# Substitutions in a minibinder against NADH-quinone oxidoreductase

The surface covered by the binder lies on NADH-quinone oxidoreductase from Bacteroidota, possibly on a single domain of it. It combines the face of a β-sheet, one side of a helix and a long loop. The binder is an 89-residue helical minibinder. All structures and all verdicts on binding below were computed by structure prediction; none was measured.

Target sequence: MLNRQELTDIIRAIEPEAQFPEGTQLIEVVVPSEKLFALVEKLKSEPTTAFDYLVDETAVDFLTHMTMVYHLDSTKYRHLIVLKTMLTDRETPAIDSLTSLYPTAEFFEREVFDLFGIRFNNHPNLKRLYMEDDYGYPLRKDFRDEINIIER

Starting binder sequence: GEEEKKKVAKEILEIAVEEAKKGSKNSLKEFIRKAKELLDKNGIDDDAVLVALAKAIISPKNPEGALYVVREFLPDEEAEAVKEVLEAR

Predicted complex (target, then binder):
Amino acid sequence: MLNRQELTDIIRAIEPEAQFPEGTQLIEVVVPSEKLFALVEKLKSEPTTAFDYLVDETAVDFLTHMTMVYHLDSTKYRHLIVLKTMLTDRETPAIDSLTSLYPTAEFFEREVFDLFGIRFNNHPNLKRLYMEDDYGYPLRKDFRDEINIIER
Amino acid sequence: GEEEKKKVAKEILEIAVEEAKKGSKNSLKEFIRKAKELLDKNGIDDDAVLVALAKAIISPKNPEGALYVVREFLPDEEAEAVKEVLEAR
Repeated sequence: MLNRQELTDIIRAIEPEAQFPEGTQLIEVVVPSEKLFALVEKLKSEPTTAFDYLVDETAVDFLTHMTMVYHLDSTKYRHLIVLKTMLTDRETPAIDSLTSLYPTAEFFEREVFDLFGIRFNNHPNLKRLYMEDDYGYPLRKDFRDEINIIER
Repeated sequence: GEEEKKKVAKEILEIAVEEAKKGSKNSLKEFIRKAKELLDKNGIDDDAVLVALAKAIISPKNPEGALYVVREFLPDEEAEAVKEVLEAR
């Protein structure tokens, strides 16, 4: 069983650009978006980390950027972490899909696409889930539903 | 501040519970609209609680993930209330 410092040291050795915000309940790891897939692939495959469980995959829009948020755990070790990465391109926000590593990512990534408009490279079936095709991305910070705001 | 954010998050939680009880197809849109209005009125630009509760309303398949995010914002007892609503769906 790895403690917080040991796990942080392993992650930093895999990805030297990883940042570890302080004062958080769970270990938080922030990496460049282009490094995310490779880091997760390694964390899944390494026997000492064995991150075989993608608990959740979501996003938050801060207007200047969107942050992808991943909760990863090990069914063997139960050492849950929060992995984050920032997407600053609002016109074509995109990141590599985790569907090749976790089947559950297929559904999570469709949710994120539907609600935020973030695209997932190599996703096998990226389609909207909840919103009509001509509806916007309602969890974007700057989205407004003009039809429902003012009743006519 | 932090106290103001927690107060607004509690109001947003109340809205999420009401919309979750309705079970309407439009519950997600109504929740998002109301929660955004509260965040805007209070000048809060961190909407992580909005995202967590929106997922809780629409995705009963992953209540564990939603609860991790909610617990950053709410005490354990109130987070358990959210869990009970999610499990009732």

On the target, the strands contribute V55, D56, T58, V60 and H71, the helix contributes E111, L115 and F116, and the loop runs from Y130 to D145. In the starting model, the binder's helix 2 lay along that loop: L28 and K29 met M131, I32 met P138 and L139, and K36 hydrogen-bonded to the loop's backbone. Helix 3 crossed the middle, with D47 paired to the target's K141, V51 against F116 and K55 between D56 and E111. Helix 4 covered the strands through E64, Y68 and E72.

## 1. Position 58

The first design carried I to L at position 58, in the binder's helix 3. Introduced into this binder, the substitution was predicted to be neutral for binding. I58 had rested on the target's Y130. L58 kept that contact, added L115 and formed a backbone hydrogen bond to Y130, while N62 of the binder lost its hydrogen bond to D56. The two side chains are equally greasy and similar in size, which probably explains the small effect. The starting binder remained the best design so far.

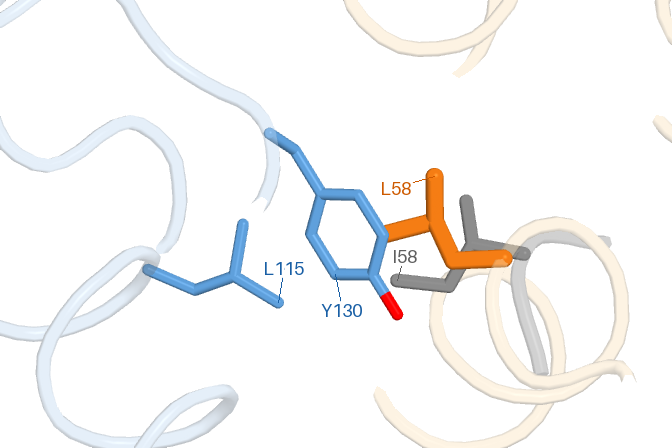
I to L at position 58, with the old side chain in gray, the new one in orange and the target's L115 and Y130 in blue. Throughout, dashed lines are the polar contacts of just the one model drawn; some don't hold up in repeat predictions, and the text doesn't count them.

## 2. Position 36

The second design carried K to P at position 36, in helix 2. The predicted outcome was a large loss of binding to the target. The side chain of K36 had hydrogen-bonded to the backbone of the target's P138, R140 and F143. The variant could not be placed reliably, so its own contacts cannot be read. Proline has no long polar side chain to replace those bonds and tends to disrupt a helix, a likely reason for the loss. The starting binder was kept.

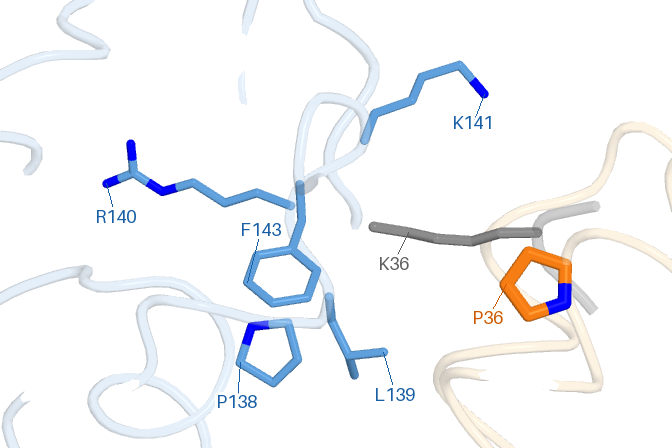
K to P at position 36, shown with the target's P138, L139, R140, K141 and F143.

## 3. Positions 16, 36, 48 and 76

This design combined A to L at position 16, K to R at position 36, A to V at position 48 and D to P at position 76. With all four made, binding to the target would probably be untouched. R36 hydrogen-bonded to the backbone of P138, L139 and R140, much as K36 had done. V48, in helix 3, settled on the target's F62, where A48 had only grazed V60. Positions 16 and 76 touched nothing steadily before or after. Elsewhere, N62 lost its hydrogen bonds to V55 and D56, and E64 lost its bond to Y53. Gains and losses may have offset each other, but the set cannot be separated. The starting binder was kept.

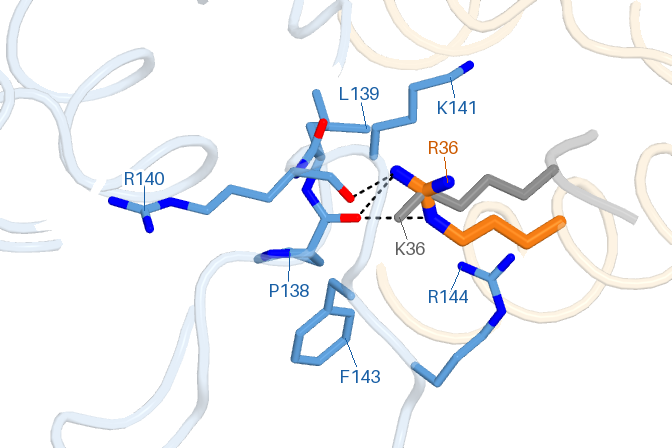
K to R at position 36, shown with the target's P138, L139, R140, K141, F143 and R144.

## 4. Positions 33, 47 and 69

This design combined R to L at position 33, D to E at position 47 and V to S at position 69. Introduced into the best design so far, the set produced a predicted loss in binding to the target. Only D47 had made a firm contact, a salt bridge with the target's K141; R33 had none and V69 lay lightly against H71. The new side chains were not placed with confidence. Glutamate keeps the charge of aspartate but is longer, so a less suitable fit at K141 is possible, though no single substitution can be blamed. The starting binder was kept.

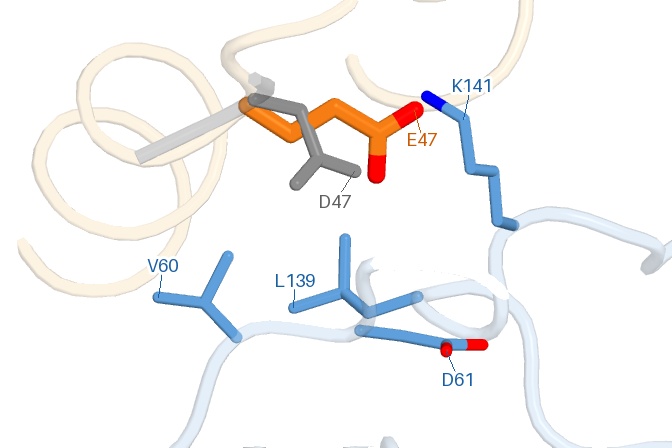
D to E at position 47, shown with the target's V60, D61, L139 and K141.

## 5. Positions 46, 48 and 72

This design combined D to E at position 46, A to Q at position 48 and E to D at position 72. It was probably a neutral change, according to the prediction. E46 gave up the contact that D46, in a loop, had made with the target's F62. Q48 touched V60 and K84 only lightly. E72, in helix 4, had sat near the target's E28, a like charge; the shorter D72 no longer reached a steady contact. Relief of that repulsion may have balanced the lost contact at F62. The starting binder was kept.

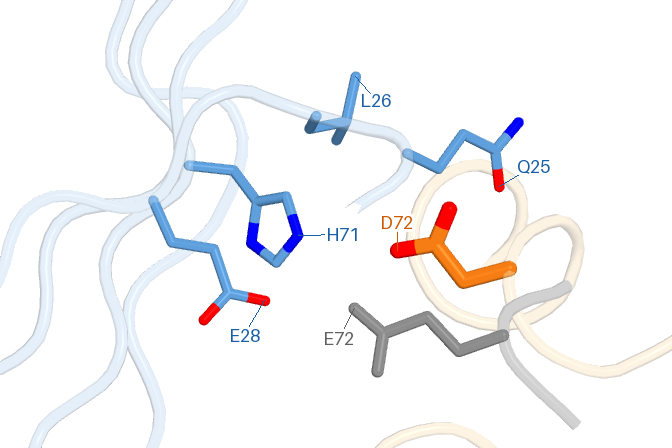
E to D at position 72, shown with the target's Q25, L26, E28 and H71.

## 6. Positions 51, 64 and 89

This design combined V to T at position 51, E to N at position 64 and R to Y at position 89. Introduced into this binder, the set was predicted to be a setback for binding. V51 had rested on the target's F116; T51 instead touched V60 and hydrogen-bonded to the backbone of A59. N64 lost both the hydrogen bond to Y53 and the contact with V55 that E64 had made. Position 89, at the chain's end, touched nothing either way. E72 gained a salt bridge with K84, yet the whole still ranked lower. Loss of a greasy contact with F116 is a plausible contributor, not an isolated cause. The starting binder was kept.

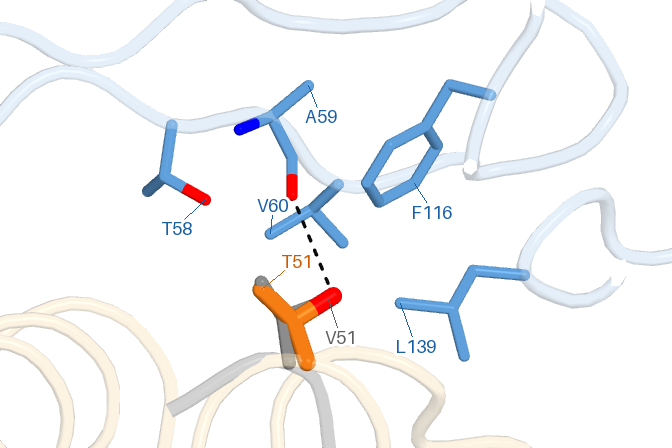
V to T at position 51, shown with the target's T58, A59, V60, F116 and L139.

## 7. Positions 28, 48 and 69

This design combined L to V at position 28, A to P at position 48 and V to I at position 69. The predicted outcome was a loss of binding to the target. L28, in helix 2, had rested on the target's M131, while A48 and V69 had made only light contacts with V60 and H71. The variant's side chains could not be placed reliably. Valine is smaller than leucine and proline suits few helix positions, so either could have contributed. The starting binder was kept.

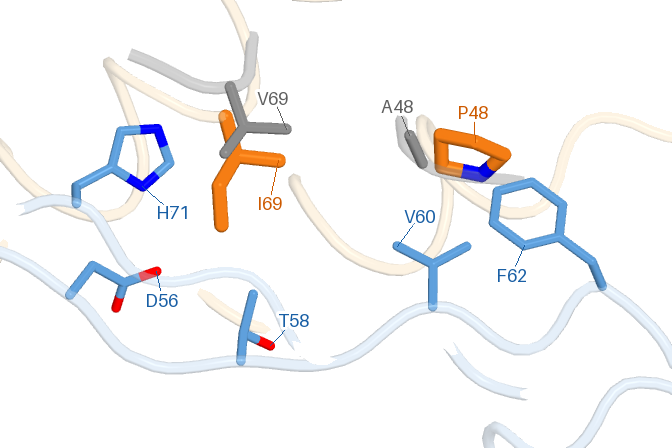
V to I at position 69 and A to P at position 48, shown with the target's D56, T58, V60, F62 and H71.

## 8. Positions 47, 50, 62 and 68

This design combined D to E at position 47, L to E at position 50, N to T at position 62 and Y to F at position 68. With all four made, binding to the target would probably be compromised. The binder shifted on the surface. E47 left K141 for K84 and F62, while E50 paired with K141 in place of L50's greasy contact with L139. T62 lost all of N62's contacts with V55, D56 and F108. F68 kept L80 but lost V55 and H71. New salt bridges apparently did not repay the disrupted packing, though the shift prevents a finer assignment. The starting binder was kept.

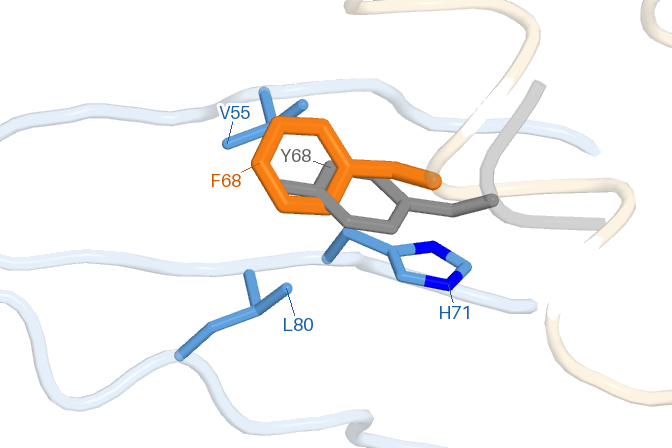
Y to F at position 68, shown with the target's V55, H71 and L80.

## 9. Positions 36, 54, 57 and 65

This design combined K to R at position 36, A to V at position 54, I to Y at position 57 and G to P at position 65. Introduced into the best design so far, the set produced a large predicted gain in binding to the target. V54, in helix 3, gained a contact with the target's L139 that A54 had lacked, consistent with a larger greasy side chain. R36 only brushed the loop around P138 to K141, and Y57 touched nothing steadily. P65 lay lightly against D56, and N62 lost its contacts. The credit cannot be divided among the four. All were carried forward in the new best design so far.

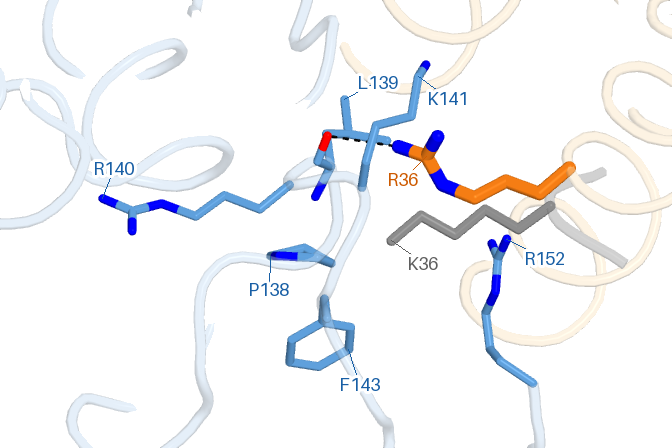
K to R at position 36, shown with the target's P138, L139, R140, K141, F143 and R152.

## 10. Positions 45, 51 and 69

This design combined D to F at position 45, V to H at position 51 and V to Q at position 69. It was probably a worse binder, according to the prediction. D45, in a loop, had made a backbone hydrogen bond to the target's K141; F45 made no steady contact. H51 kept F116, added T58 and L139, and hydrogen-bonded to the backbone of A59. Q69 gained T58. More contacts thus accompanied a poorer result, which may reflect polar groups placed among greasy ones. The design from section 9 was kept.

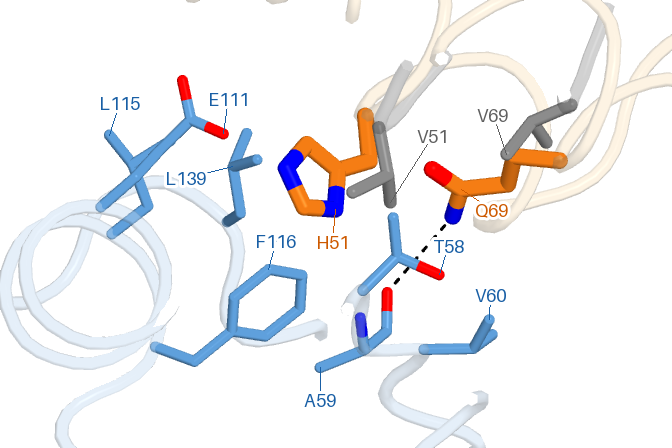
V to H at position 51 and V to Q at position 69, shown with the target's T58, A59, V60, E111, L115, F116 and L139.

## 11. Positions 29, 55, 57 and 69

This design combined K to H at position 29, K to Y at position 55, Y to I at position 57 and V to K at position 69. Introduced into this binder, the set was predicted to be a large setback for binding. K55 had formed a salt bridge with the target's E111 and rested on T58; K29 had rested on Y135. None of the new side chains was placed with confidence. Tyrosine cannot replace lysine's positive charge beside E111, a likely part of the loss. The design from section 9 was kept.

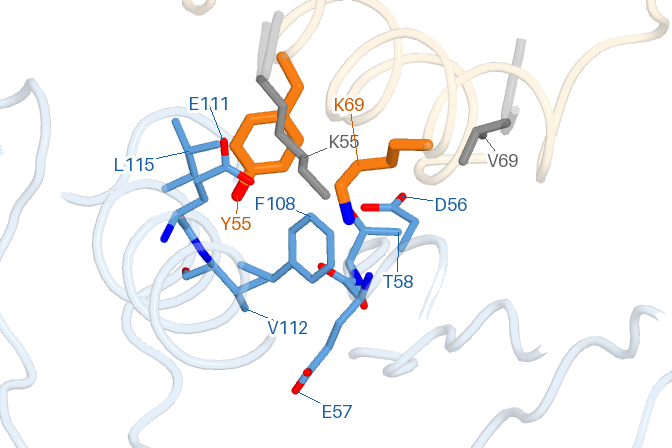
K to Y at position 55 and V to K at position 69, laid onto the earlier design's pose, with the target's D56, E57, T58, F108, E111, V112 and L115.

## 12. Positions 28, 48 and 57

This design combined L to F at position 28, A to E at position 48 and Y to W at position 57. The predicted outcome was a loss of binding to the target. F28 kept L28's contacts with Y130 and M131 and added L115. E48 kept V60 and added F62, and position 57 still touched nothing steadily. The contacts do not explain the result; a charge set against greasy V60 and F62 is one possible cost. The design from section 9 was kept.

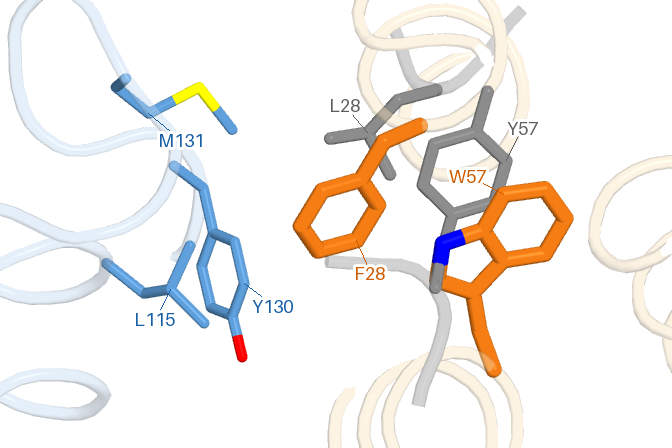
L to F at position 28 and Y to W at position 57, shown with the target's L115, Y130 and M131.

## 13. Positions 17, 64 and 67

This design combined V to K at position 17, E to R at position 64 and L to I at position 67. With all three made, binding to the target would probably be much improved. None of these positions, in helices 1 and 4, made a steady contact with the target before or after. The contacts therefore do not explain the gain, nor do they show which substitution mattered. All three were carried forward in the new best design so far.

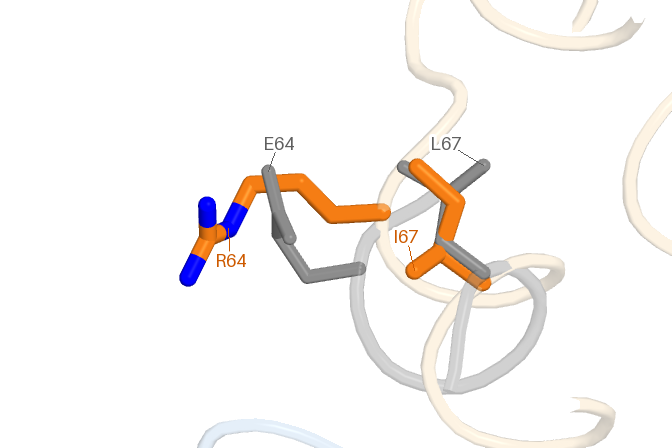
E to R at position 64 and L to I at position 67, with the old binder laid onto the new pose; no target residue is close enough to be drawn.

## 14. Position 41

This design carried K to E at position 41, near the end of helix 2. Introduced into the best design so far, it produced no net change in predicted binding to the target. Neither side chain made a steady contact, although Y68 gained one with the target's D56. Even a reversed charge seemed to matter little at a position away from the interface. The design from section 13 was kept.

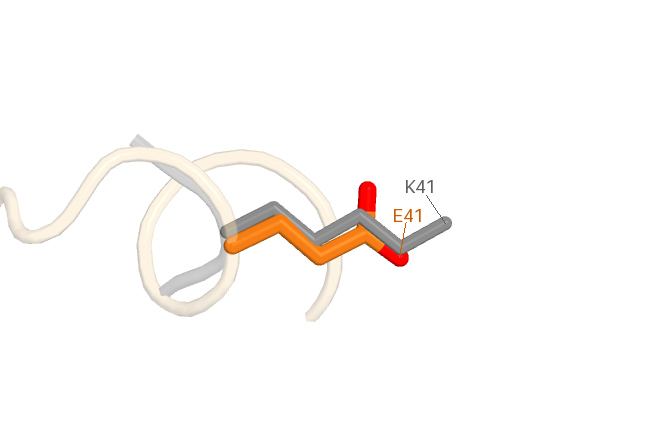
K to E at position 41; no target residue is close enough to be drawn.

## 15. Position 73

This design carried F to M at position 73, in helix 4. It was probably a worse binder, according to the prediction. F73 had rested on the target's V60, F62, T67, V69 and K84. M73 kept the first three but lost V69 and K84. As the only substitution made, it accounts for the result, and the loss of the broad aromatic ring is the likely reason. The design from section 13 was kept.

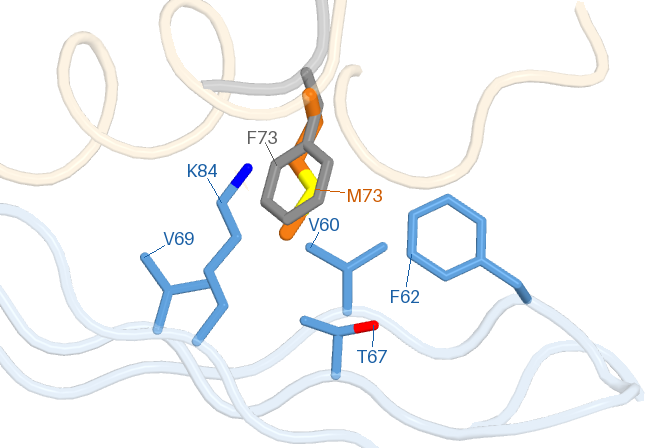
F to M at position 73, shown with the target's V60, F62, T67, V69 and K84.

## 16. Position 20

This design carried A to R at position 20, in helix 1. Introduced into this binder, the substitution was predicted to be an improvement for binding. Neither A20 nor R20 made a steady contact with the target, so the gain belongs to this substitution but its cause is not visible at the interface. It was carried forward in the new best design so far.

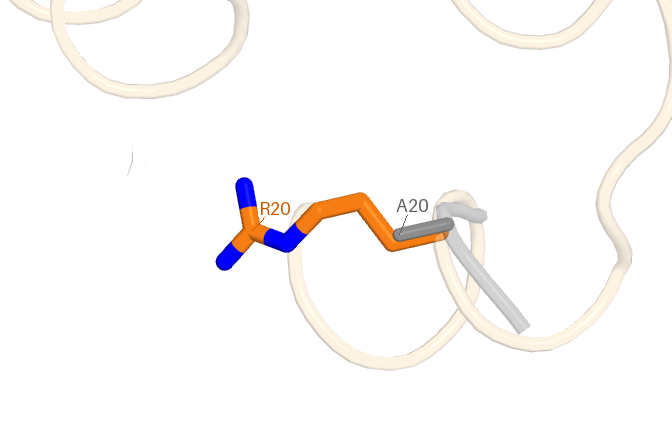
A to R at position 20; no target residue is close enough to be drawn.

## The resulting design

The design from section 16 was the best overall, with predicted binding far better than that of the starting binder. It carried A20R, V17K, K36R, A54V, I57Y, E64R, G65P and L67I together.

Final binder sequence: GEEEKKKVAKEILEIAKEERKKGSKNSLKEFIRKARELLDKNGIDDDAVLVALVKAYISPKNPRPAIYVVREFLPDEEAEAVKEVLEAR

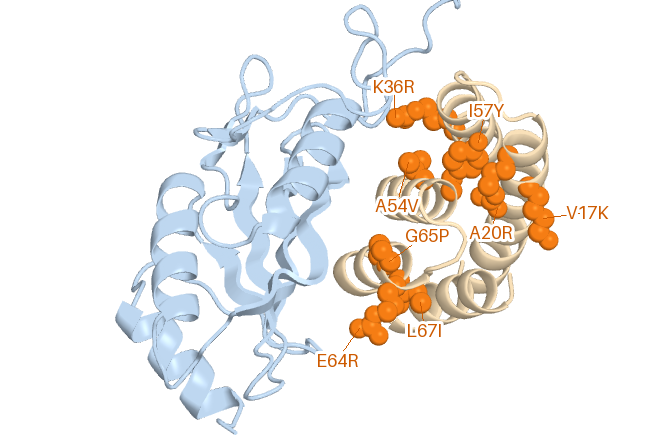
The whole final complex, with the target in pale blue, the binder in pale orange and the side chains that differ from the start as orange spheres.

## What this target wants from a binder

The predictions favor a greasy core flanked by matched charges. In the final model, L28, I32, L50, V51, V54 and I58 of the binder met the target's Y130, M131, P138, L139 and F116, and F73 covered V60, F62 and V69. The clearest lesson is at position 73, where phenylalanine was preferred to methionine in a direct comparison. Position 58 accepted either isoleucine or leucine. At position 51, threonine and histidine both appeared in weaker designs, which favors valine, though other substitutions accompanied each. Leucine is the safer choice at positions 28 and 50 for the same reason, with the same doubt.

Charge should oppose charge. The binder's D47 faced K141, K55 faced E111, K29 faced E132 and R33 faced D145, while E72 paired with K84 despite lying near E28. Glutamate at position 47 appeared only in weaker designs, always with other changes. Position 36 favors a long, positively charged side chain able to reach the loop's backbone; lysine and arginine were both compatible with good predictions, whereas proline alone was strongly unfavorable.

Proline within a contacting helix, polar or charged groups in place of greasy contacts, and the loss of K55 are best avoided, the last two on grouped evidence. Away from the interface, arginine at position 20 helped and glutamate at position 41 made little difference, so substitutions without target contacts still deserve testing.